User: The target is a DUF4936 domain-containing protein from Aquabacterium.

Target sequence: MRRPGRRCGRRPAVRSRGCQTAPRAQPSVTVRTGPRALYIYYRVSPAHLAAGLLDRVWALQAEARAACPGLHASLMARTDTGAQNGQDVTWMEVYTHPDGVPASFDVHLVRAMAAWPADLTLARHTESFAPVMPPFPLD

Starting nanobody, numbered sequentially along the chain: QVQLQESGGGLVQAGGSLRLSCAASGSISDDYYMTWYRQAPGKQREWVATMLPDGRTNYASSVEGRFTLSRDNAKNTVYLQMNSLKPEDTAVYYCNLDQKWDEYWGQGTQVTVSS

The predicted pose of the binder on its target:
Amino acid sequence: MRRPGRRCGRRPAVRSRGCQTAPRAQPSVTVRTGPRALYIYYRVSPAHLAAGLLDRVWALQAEARAACPGLHASLMARTDTGAQNGQDVTWMEVYTHPDGVPASFDVHLVRAMAAWPADLTLARHTESFAPVMPPFPLD
Amino acid sequence: QVQLQESGGGLVQAGGSLRLSCAASGSISDDYYMTWYRQAPGKQREWVATMLPDGRTNYASSVEGRFTLSRDNAKNTVYLQMNSLKPEDTAVYYCNLDQKWDEYWGQGTQVTVSS
């Protein structure tokens, strides 16, 4: 019975702060999907803006990029509905990563917001999507 | 497809208490937010309190310590217990349910606090 001696090798770097690749979905018959992206939307009131919501979201996204190398984060405003009637505008935070945004990142965002003041309470809704990809060539 | 029904409003003397209810029926998801707003005549609508999907509660500074949210998940109902009421709390109170792309409003319930 052979037992090799110690293997000489380095541990791979452990990703910190919850940034891991998303599990890969098995392709169905004709549809492949790419890396998971995260979309978080909510209505923004004038009171939210007066309380400094924009600066808070920008800081949140800067922190997220620092904690998760390769993460892309952007902030979008809805342009095609209700705002023209003086109603609250919908914003969307968009997070992408070349290896997919892991589900643990969603929890990280909630934790990062834990110190936000109550007057910045948002009804945040999370959706995850992945790009639809061309099929692989058959062998 | 969600309907909201507020109840529990009325006339009360300053220092008194009321309990508002917001009962939701219809196609309700597990991740909804339930918010109370209030509006006095001639004033802008004011945020009062929010129940988050995970059960956490946030309050406006004007009501913190006096108002308490609670939820009965079996009935899809959120309650606002209002204690130590002041004349400044006089308003129509509206409940709001926010789930995904949809937002729903109740009809409002009047709260009047007399001195």
């Amino acid at each position: 019975m052979r037992r090799p001696g110690r293997r000489c090798g380095r541990r791979p770097a452990v990703r910190s702060r919850g940034c891991q690749t998303a599990p890969r979905a098995q392709p169905s018959v004709t549809v492949r999907t790419g890396p998971r992206a995260l979309y978080i939307y909510y209505r923004v009131s004038p009171a939210h803006l007066a309380a400094g919501l924009l600066d808070r979201v920008w800081a949140l996204q800067a922190e997220a990029r620092a904690a998760c190398p390769g993460l892309h984060a952007s902030l979008m405003a809805r342009t095609d509905t209700g705002a023209q009637n003086g109603q609250d505008v919908t914003w969307m935070e968009v997070y992408t990563h070349p290896d997919g945004v892991p589900a643990s990142f969603d929890v990280h965002l909630v934790r990062a917001m834990a110190a936000w003041p109550a007057d910045l309470t948002l009804a945040r809704h999370t959706e995850s999507f992945a790009p639809v990809m061309p099929p692989f060539p058959l062998d | 497809q969600v309907q909201l029904q507020e109840s529990g409003g009325g006339l009360v003397q300053a220092g008194g208490s009321l309990r508002l209810s917001c009962a939701a029926s219809g196609s309700i998801s597990d991740d909804y937010y339930m918010t109370w707003y209030r509006q006095a005549p001639g004033k802008q609508r004011e945020w009062v309190a929010t129940m988050l999907p995970d059960g956490r509660t946030n309050y406006a500074s004007s009501v913190e310590g006096r108002f308490t949210l609670s939820r009965d998940n079996a009935k899809n109902t959120v309650y606002l217990q209002m204690n130590s009421l002041k004349p400044e709390d006089t308003a129509v109170y509206y409940c709001n349910l926010d789930q995904k792309w949809d937002e729903y409003w109740g009809q409002g319930t009047q709260v009047t606090v007399s001195s």

Advisor: All structures and outcomes here are a structural model's predictions, plausible but never checked by experiment.

User: What does Leu52Phe/Asn58Arg do in the binder's CDR2? Leu52 only grazes the target's loop residue Thr121, and Asn58 hydrogen-bonds to it.

Advisor: Predicted affinity rises, and this becomes the parent. Phe52 and Arg58 both pack against Thr121, as the binder's framework Trp47 now does too. Larger side chains probably enclose the threonine better, though neither mutation can be credited alone.

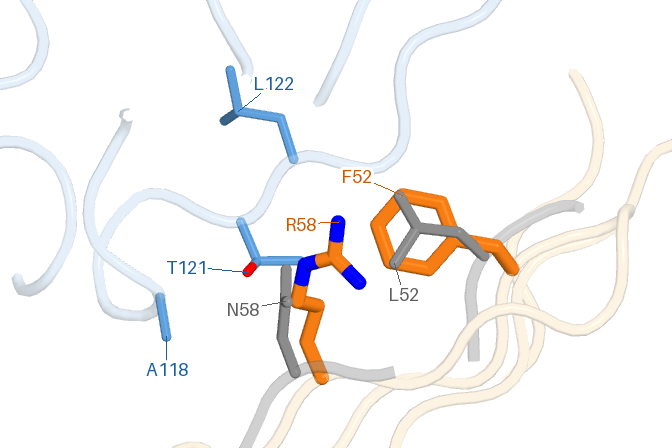
Leu52Phe/Asn58Arg near the target's Ala118, Thr121 and Leu122, with old side chains gray, new ones orange and target residues blue. Only one of the repeated predictions is pictured each time, with dashes for its possible hydrogen bonds; some don't hold up in repeat predictions, and the text doesn't count them.

User: What about Asp31Glu in CDR1, where the aspartate brushes the target's His125?

Advisor: Computed binding is about level, so the parent stays. Glu31 finds no lasting contact, and there was apparently little to lose.

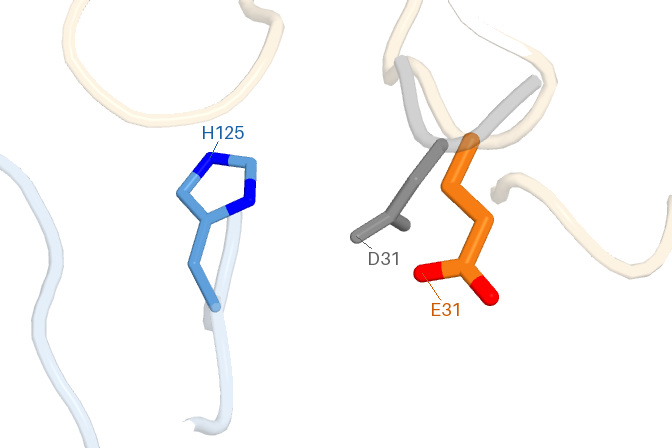
Asp31Glu beside the target's His125.

User: And Lys100Gly/Trp101Phe in CDR3? Lys100 has a salt bridge to the target's Glu127 and a backbone hydrogen bond to His125. Trp101 hydrogen-bonds to Tyr41, packs against Tyr41 and Met92, and makes a backbone bond to Arg43.

Advisor: The pair scores below the parent and is dropped. Only backbone bonds remain, from Gly100 to Arg43 and His125 and from Phe101 to Arg43, while the binder's Asp98 stops packing against the target's Ala123. Losing side-chain contacts with the target's strands is the likely cost, but either mutation could be responsible.

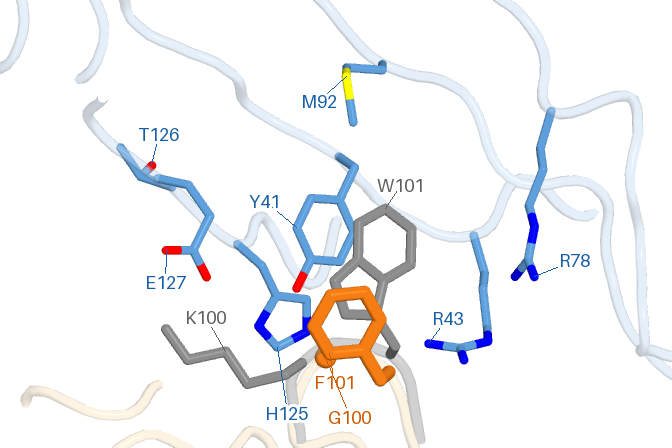
Lys100Gly/Trp101Phe with the target's Tyr41, Arg43, Met92, His125 and Glu127.

User: How does Tyr33Asn fare? This CDR1 tyrosine lies against the target's Ala123, Arg124 and His125 and hydrogen-bonds to the Arg124 backbone.

Advisor: It is a large predicted loss and is discarded. The model cannot place the binder reliably. Asparagine can form hydrogen bonds, but is probably too small to cover the stretch that the ring spans.

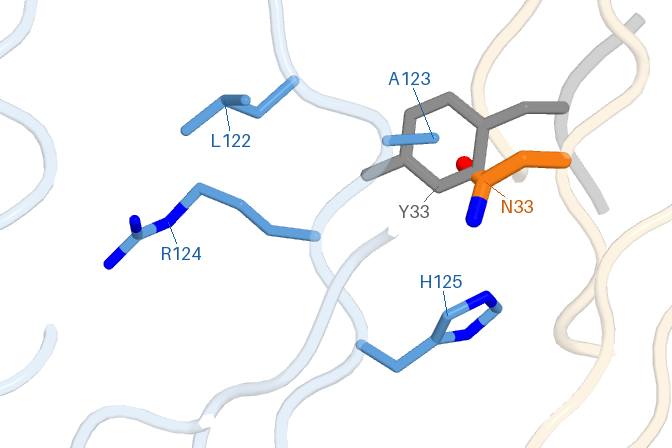
Tyr33Asn against the target's Leu122 through His125.

User: What if the step is just Lys100Ser, at the lysine that contacts the target's Glu127 and His125?

Advisor: Predicted affinity is essentially unchanged, and the parent keeps its lysine. Ser100 retains the backbone bond to His125 and gains a hydrogen bond to the target's Tyr41. The salt bridge seems replaceable, which casts suspicion on Trp101Phe in the earlier pair, although glycine may behave differently from serine.

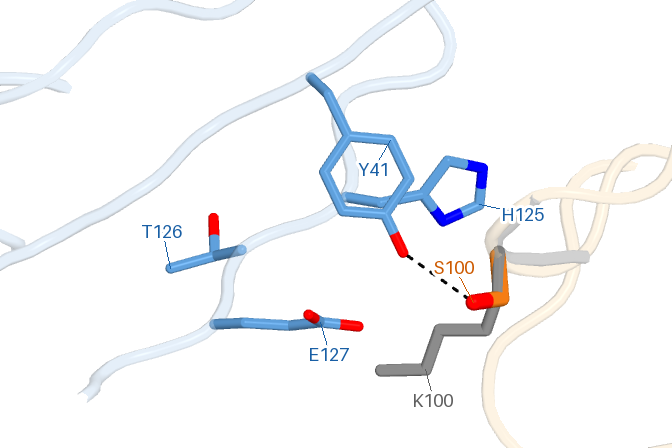
Lys100Ser among the target's Tyr41, His125, Thr126 and Glu127.

User: Thr50 in CDR2 rests against the target's Thr121. What does Thr50Ser do?

Advisor: Computed binding goes down, so threonine stays. Ser50 hardly reaches Thr121, suggesting that the missing methyl group supplies useful packing.

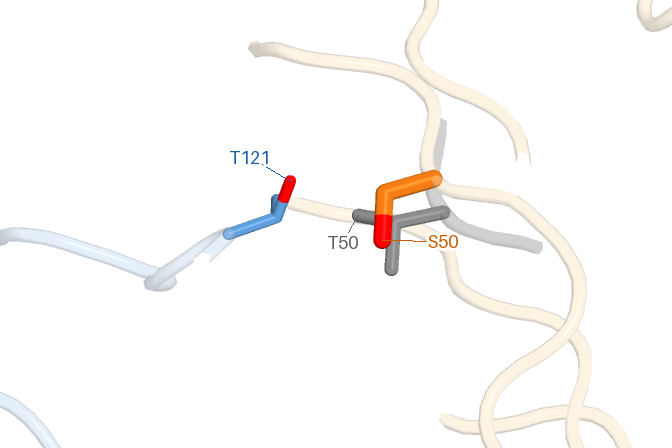
Thr50Ser beside the target's Thr121.

User: How about Phe52Ser/Lys100Phe? Phe52 packs against the target's Thr121, and Lys100 contacts His125 and Glu127.

Advisor: This is expected to be a much weaker binder and is set aside. No dependable binding arrangement emerges. Serine may uncover Thr121, or a rigid ring at position 100 may crowd the target's strands; this step cannot separate the two.

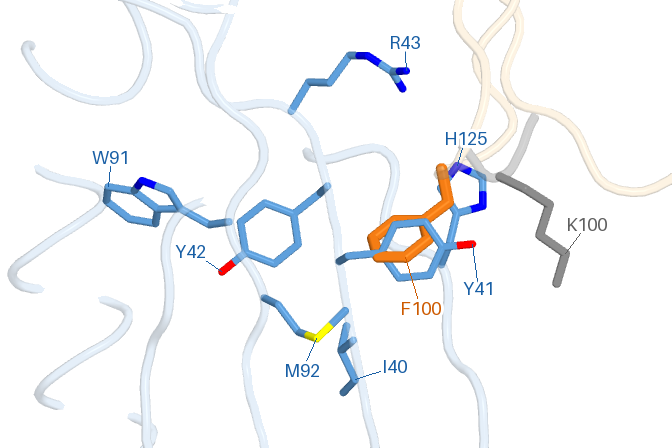
Lys100Phe laid onto the parent's pose, near the target's Tyr41, Arg43, Met92 and His125.

User: And Arg58Gln, where the arginine lies against the target's Thr121?

Advisor: Predicted affinity falls sharply, and arginine is retained. Gln58 hydrogen-bonds to Thr121, as the original asparagine did. Arginine's long side chain or its charge seems worth more here than an amide's hydrogen bond, though the contacts alone don't explain so large a drop.

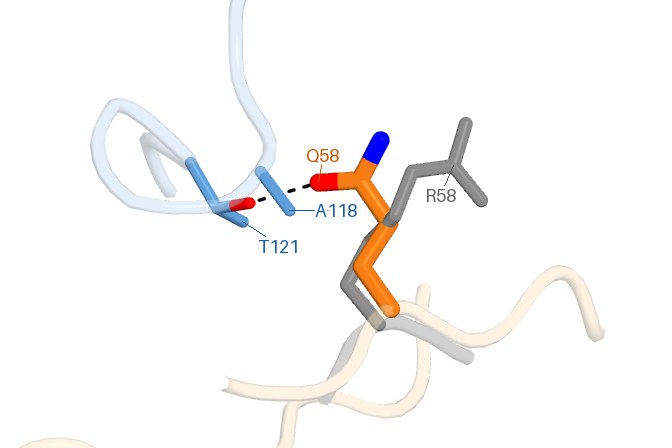
Arg58Gln near the target's Ala118 and Thr121.

User: What happens with Tyr33Leu, at the ring covering the target's Ala123 through His125?

Advisor: It scores far below the parent and is dropped. The binder's position becomes uncertain. Being hydrophobic is apparently not enough, since leucine lacks both the flat face and the hydroxyl of tyrosine.

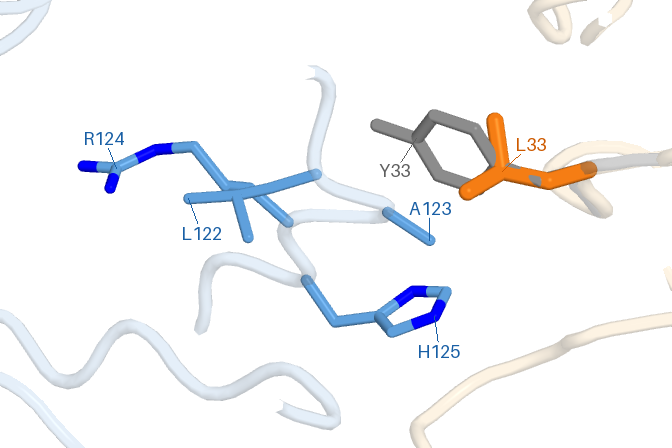
Tyr33Leu laid onto the parent's pose, by the target's Leu122 through His125.

User: What about Thr50Leu, at the threonine touching the target's Thr121?

Advisor: The result is a large predicted loss, so the parent stands. Leu50 packs against both Thr121 and Ala123, but the binder's Asp98 loses its own packing with Ala123. The extra bulk may disturb the neighbouring fit. Taken with serine, this suggests a space suited to threonine's size.

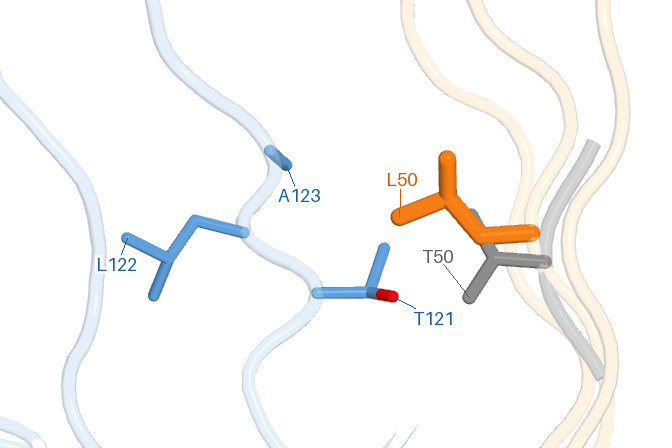
Thr50Leu with the target's Thr121, Leu122 and Ala123.

User: How does Trp101Leu/Asp102Arg do? Trp101 engages the target's Tyr41, Met92 and Arg43, while Asp102 only skims Arg43.

Advisor: Computed binding goes down steeply, and neither mutation is kept. Leu101 holds the backbone bond to Arg43 and packs against Tyr41, Tyr42, Thr90 and His125, but loses the Tyr41 hydrogen bond and the Met92 contact. Arg102 has no stable partner. The missing indole ring, a positive charge near Arg43, or both could explain the result.

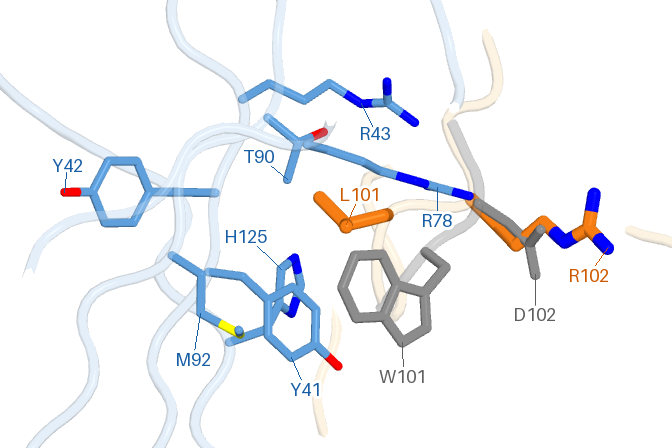
Trp101Leu/Asp102Arg near the target's Tyr41, Tyr42, Arg43, Thr90, Met92 and His125.

User: And Tyr32Pro? This CDR1 tyrosine has no consistent contact with the target.

Advisor: It is a predicted gain and becomes the new parent. Pro32 has no consistent contact either, but its neighbour Asp31 now hydrogen-bonds to the target's His125. The binder's Lys100 also trades its backbone bond to His125 for packing against His125 and Glu127. Proline restricts the backbone, so it may hold CDR1 in a shape that presents Asp31 better.

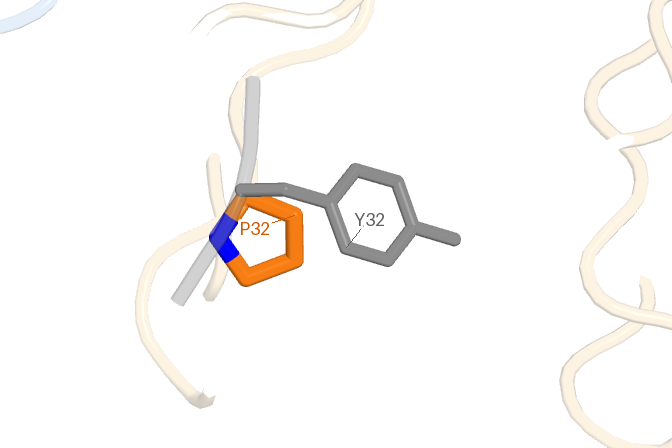
Tyr32Pro, with no target residue close enough to be drawn.

User: What does Tyr33Gln do in this parent, where the tyrosine still contacts the target's Ala123, Arg124 and His125?

Advisor: Predicted affinity falls a long way, and tyrosine stays. The model settles on no trustworthy placement. Glutamine reaches farther than asparagine, but like asparagine and leucine it has no aromatic ring, which probably matters on this surface.

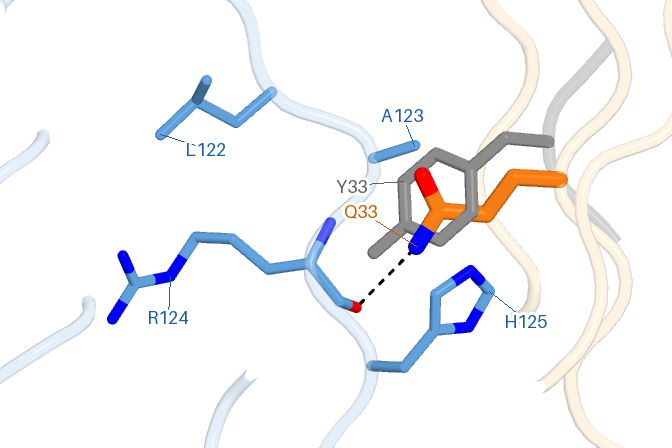
Tyr33Gln against the target's Leu122 through His125.

User: What about Asp31Gly? Asp31 now packs against the target's His125 and hydrogen-bonds to it.

Advisor: The variant scores well below the parent and is discarded. Gly31 loses hold of the target, and the binder's Lys100 reverts to its backbone bond with His125, giving up its packing there and on Glu127. Glutamate was tolerated before Pro32 arrived, so the aspartate may matter mainly in the proline-containing loop. Glycine's flexibility could also loosen CDR1.

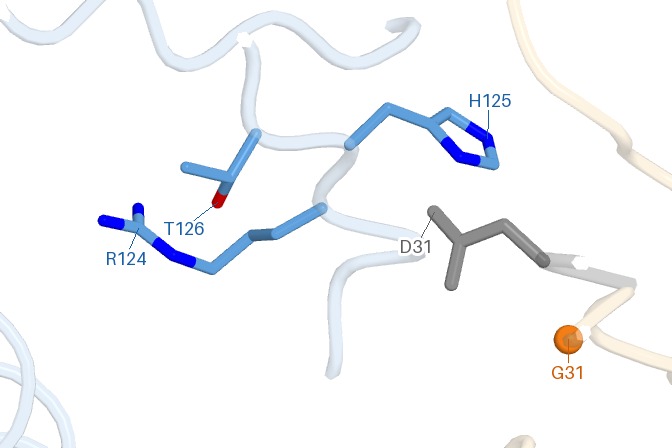
Asp31Gly near the target's Arg124, His125 and Thr126.

User: And Asp31Gly/Tyr33Phe? Asp31 contacts the target's His125, while Tyr33 covers Ala123 through His125 and bonds to the Arg124 backbone.

Advisor: This is expected to be a far weaker binder, so the parent is unchanged. Gly31 again has no steady partner, and Lys100 shifts as before. Phe33 preserves the ring's packing but cannot make the hydrogen bond. Since Asp31Gly alone is already a large predicted loss, the value of the hydroxyl remains unclear.

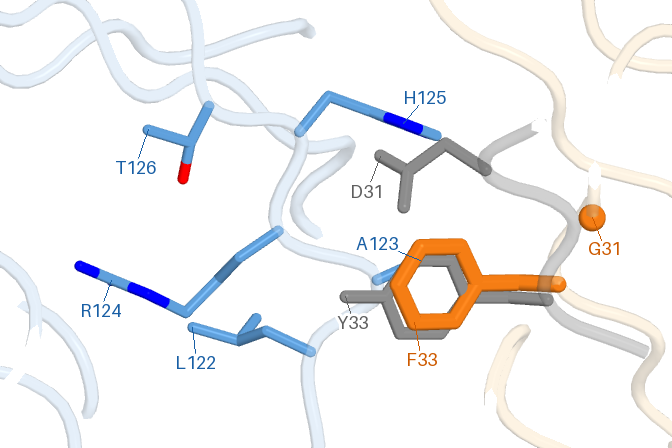
Asp31Gly/Tyr33Phe with the target's Leu122 through Thr126.

User: Which design comes out best overall?

Advisor: The one carrying Tyr32Pro/Leu52Phe/Asn58Arg. It is expected to be a much stronger binder than the starting nanobody, although its modelled interface is only moderately certain.

Its sequence is: QVQLQESGGGLVQAGGSLRLSCAASGSISDDPYMTWYRQAPGKQREWVATMFPDGRTRYASSVEGRFTLSRDNAKNTVYLQMNSLKPEDTAVYYCNLDQKWDEYWGQGTQVTVSS

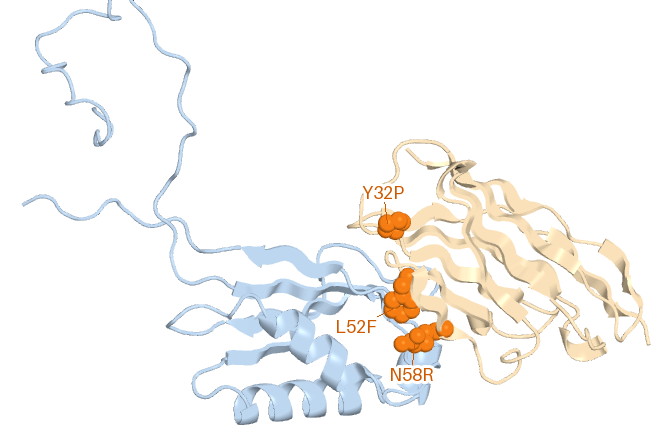
The final complex, with the target pale blue, the binder pale orange and the side chains that differ from the start as orange spheres.

User: What does this target want from a binder?

Advisor: The predictions favor an aromatic ring at binder position 33, lying along the target's Ala123 through His125, with tyrosine the best supported choice. Beside it, they favor Pro32 together with Asp31, which bonds to His125.

Around the target's Thr121, they favor close packing from the binder's Trp47, Phe52 and a compact, branched Thr50. Arginine is preferred at 58, even though it is not among the final model's steady contacts.

On the target's strands, the binder's Trp101 packs against Tyr41 and Met92 and hydrogen-bonds to Tyr41, though it is only ever replaced alongside another mutation. The binder's acidic Asp98 and Glu103 form salt bridges with the target's Arg43, but neither is varied. Position 100 accepts lysine or, at least before Pro32, serine.

The predictions argue against asparagine, glutamine or leucine at 33, serine or leucine at 50, glutamine at 58, and glycine at 31 next to the proline. The pairs that remove Trp101, or combine Ser52 with Phe100, are also disfavored.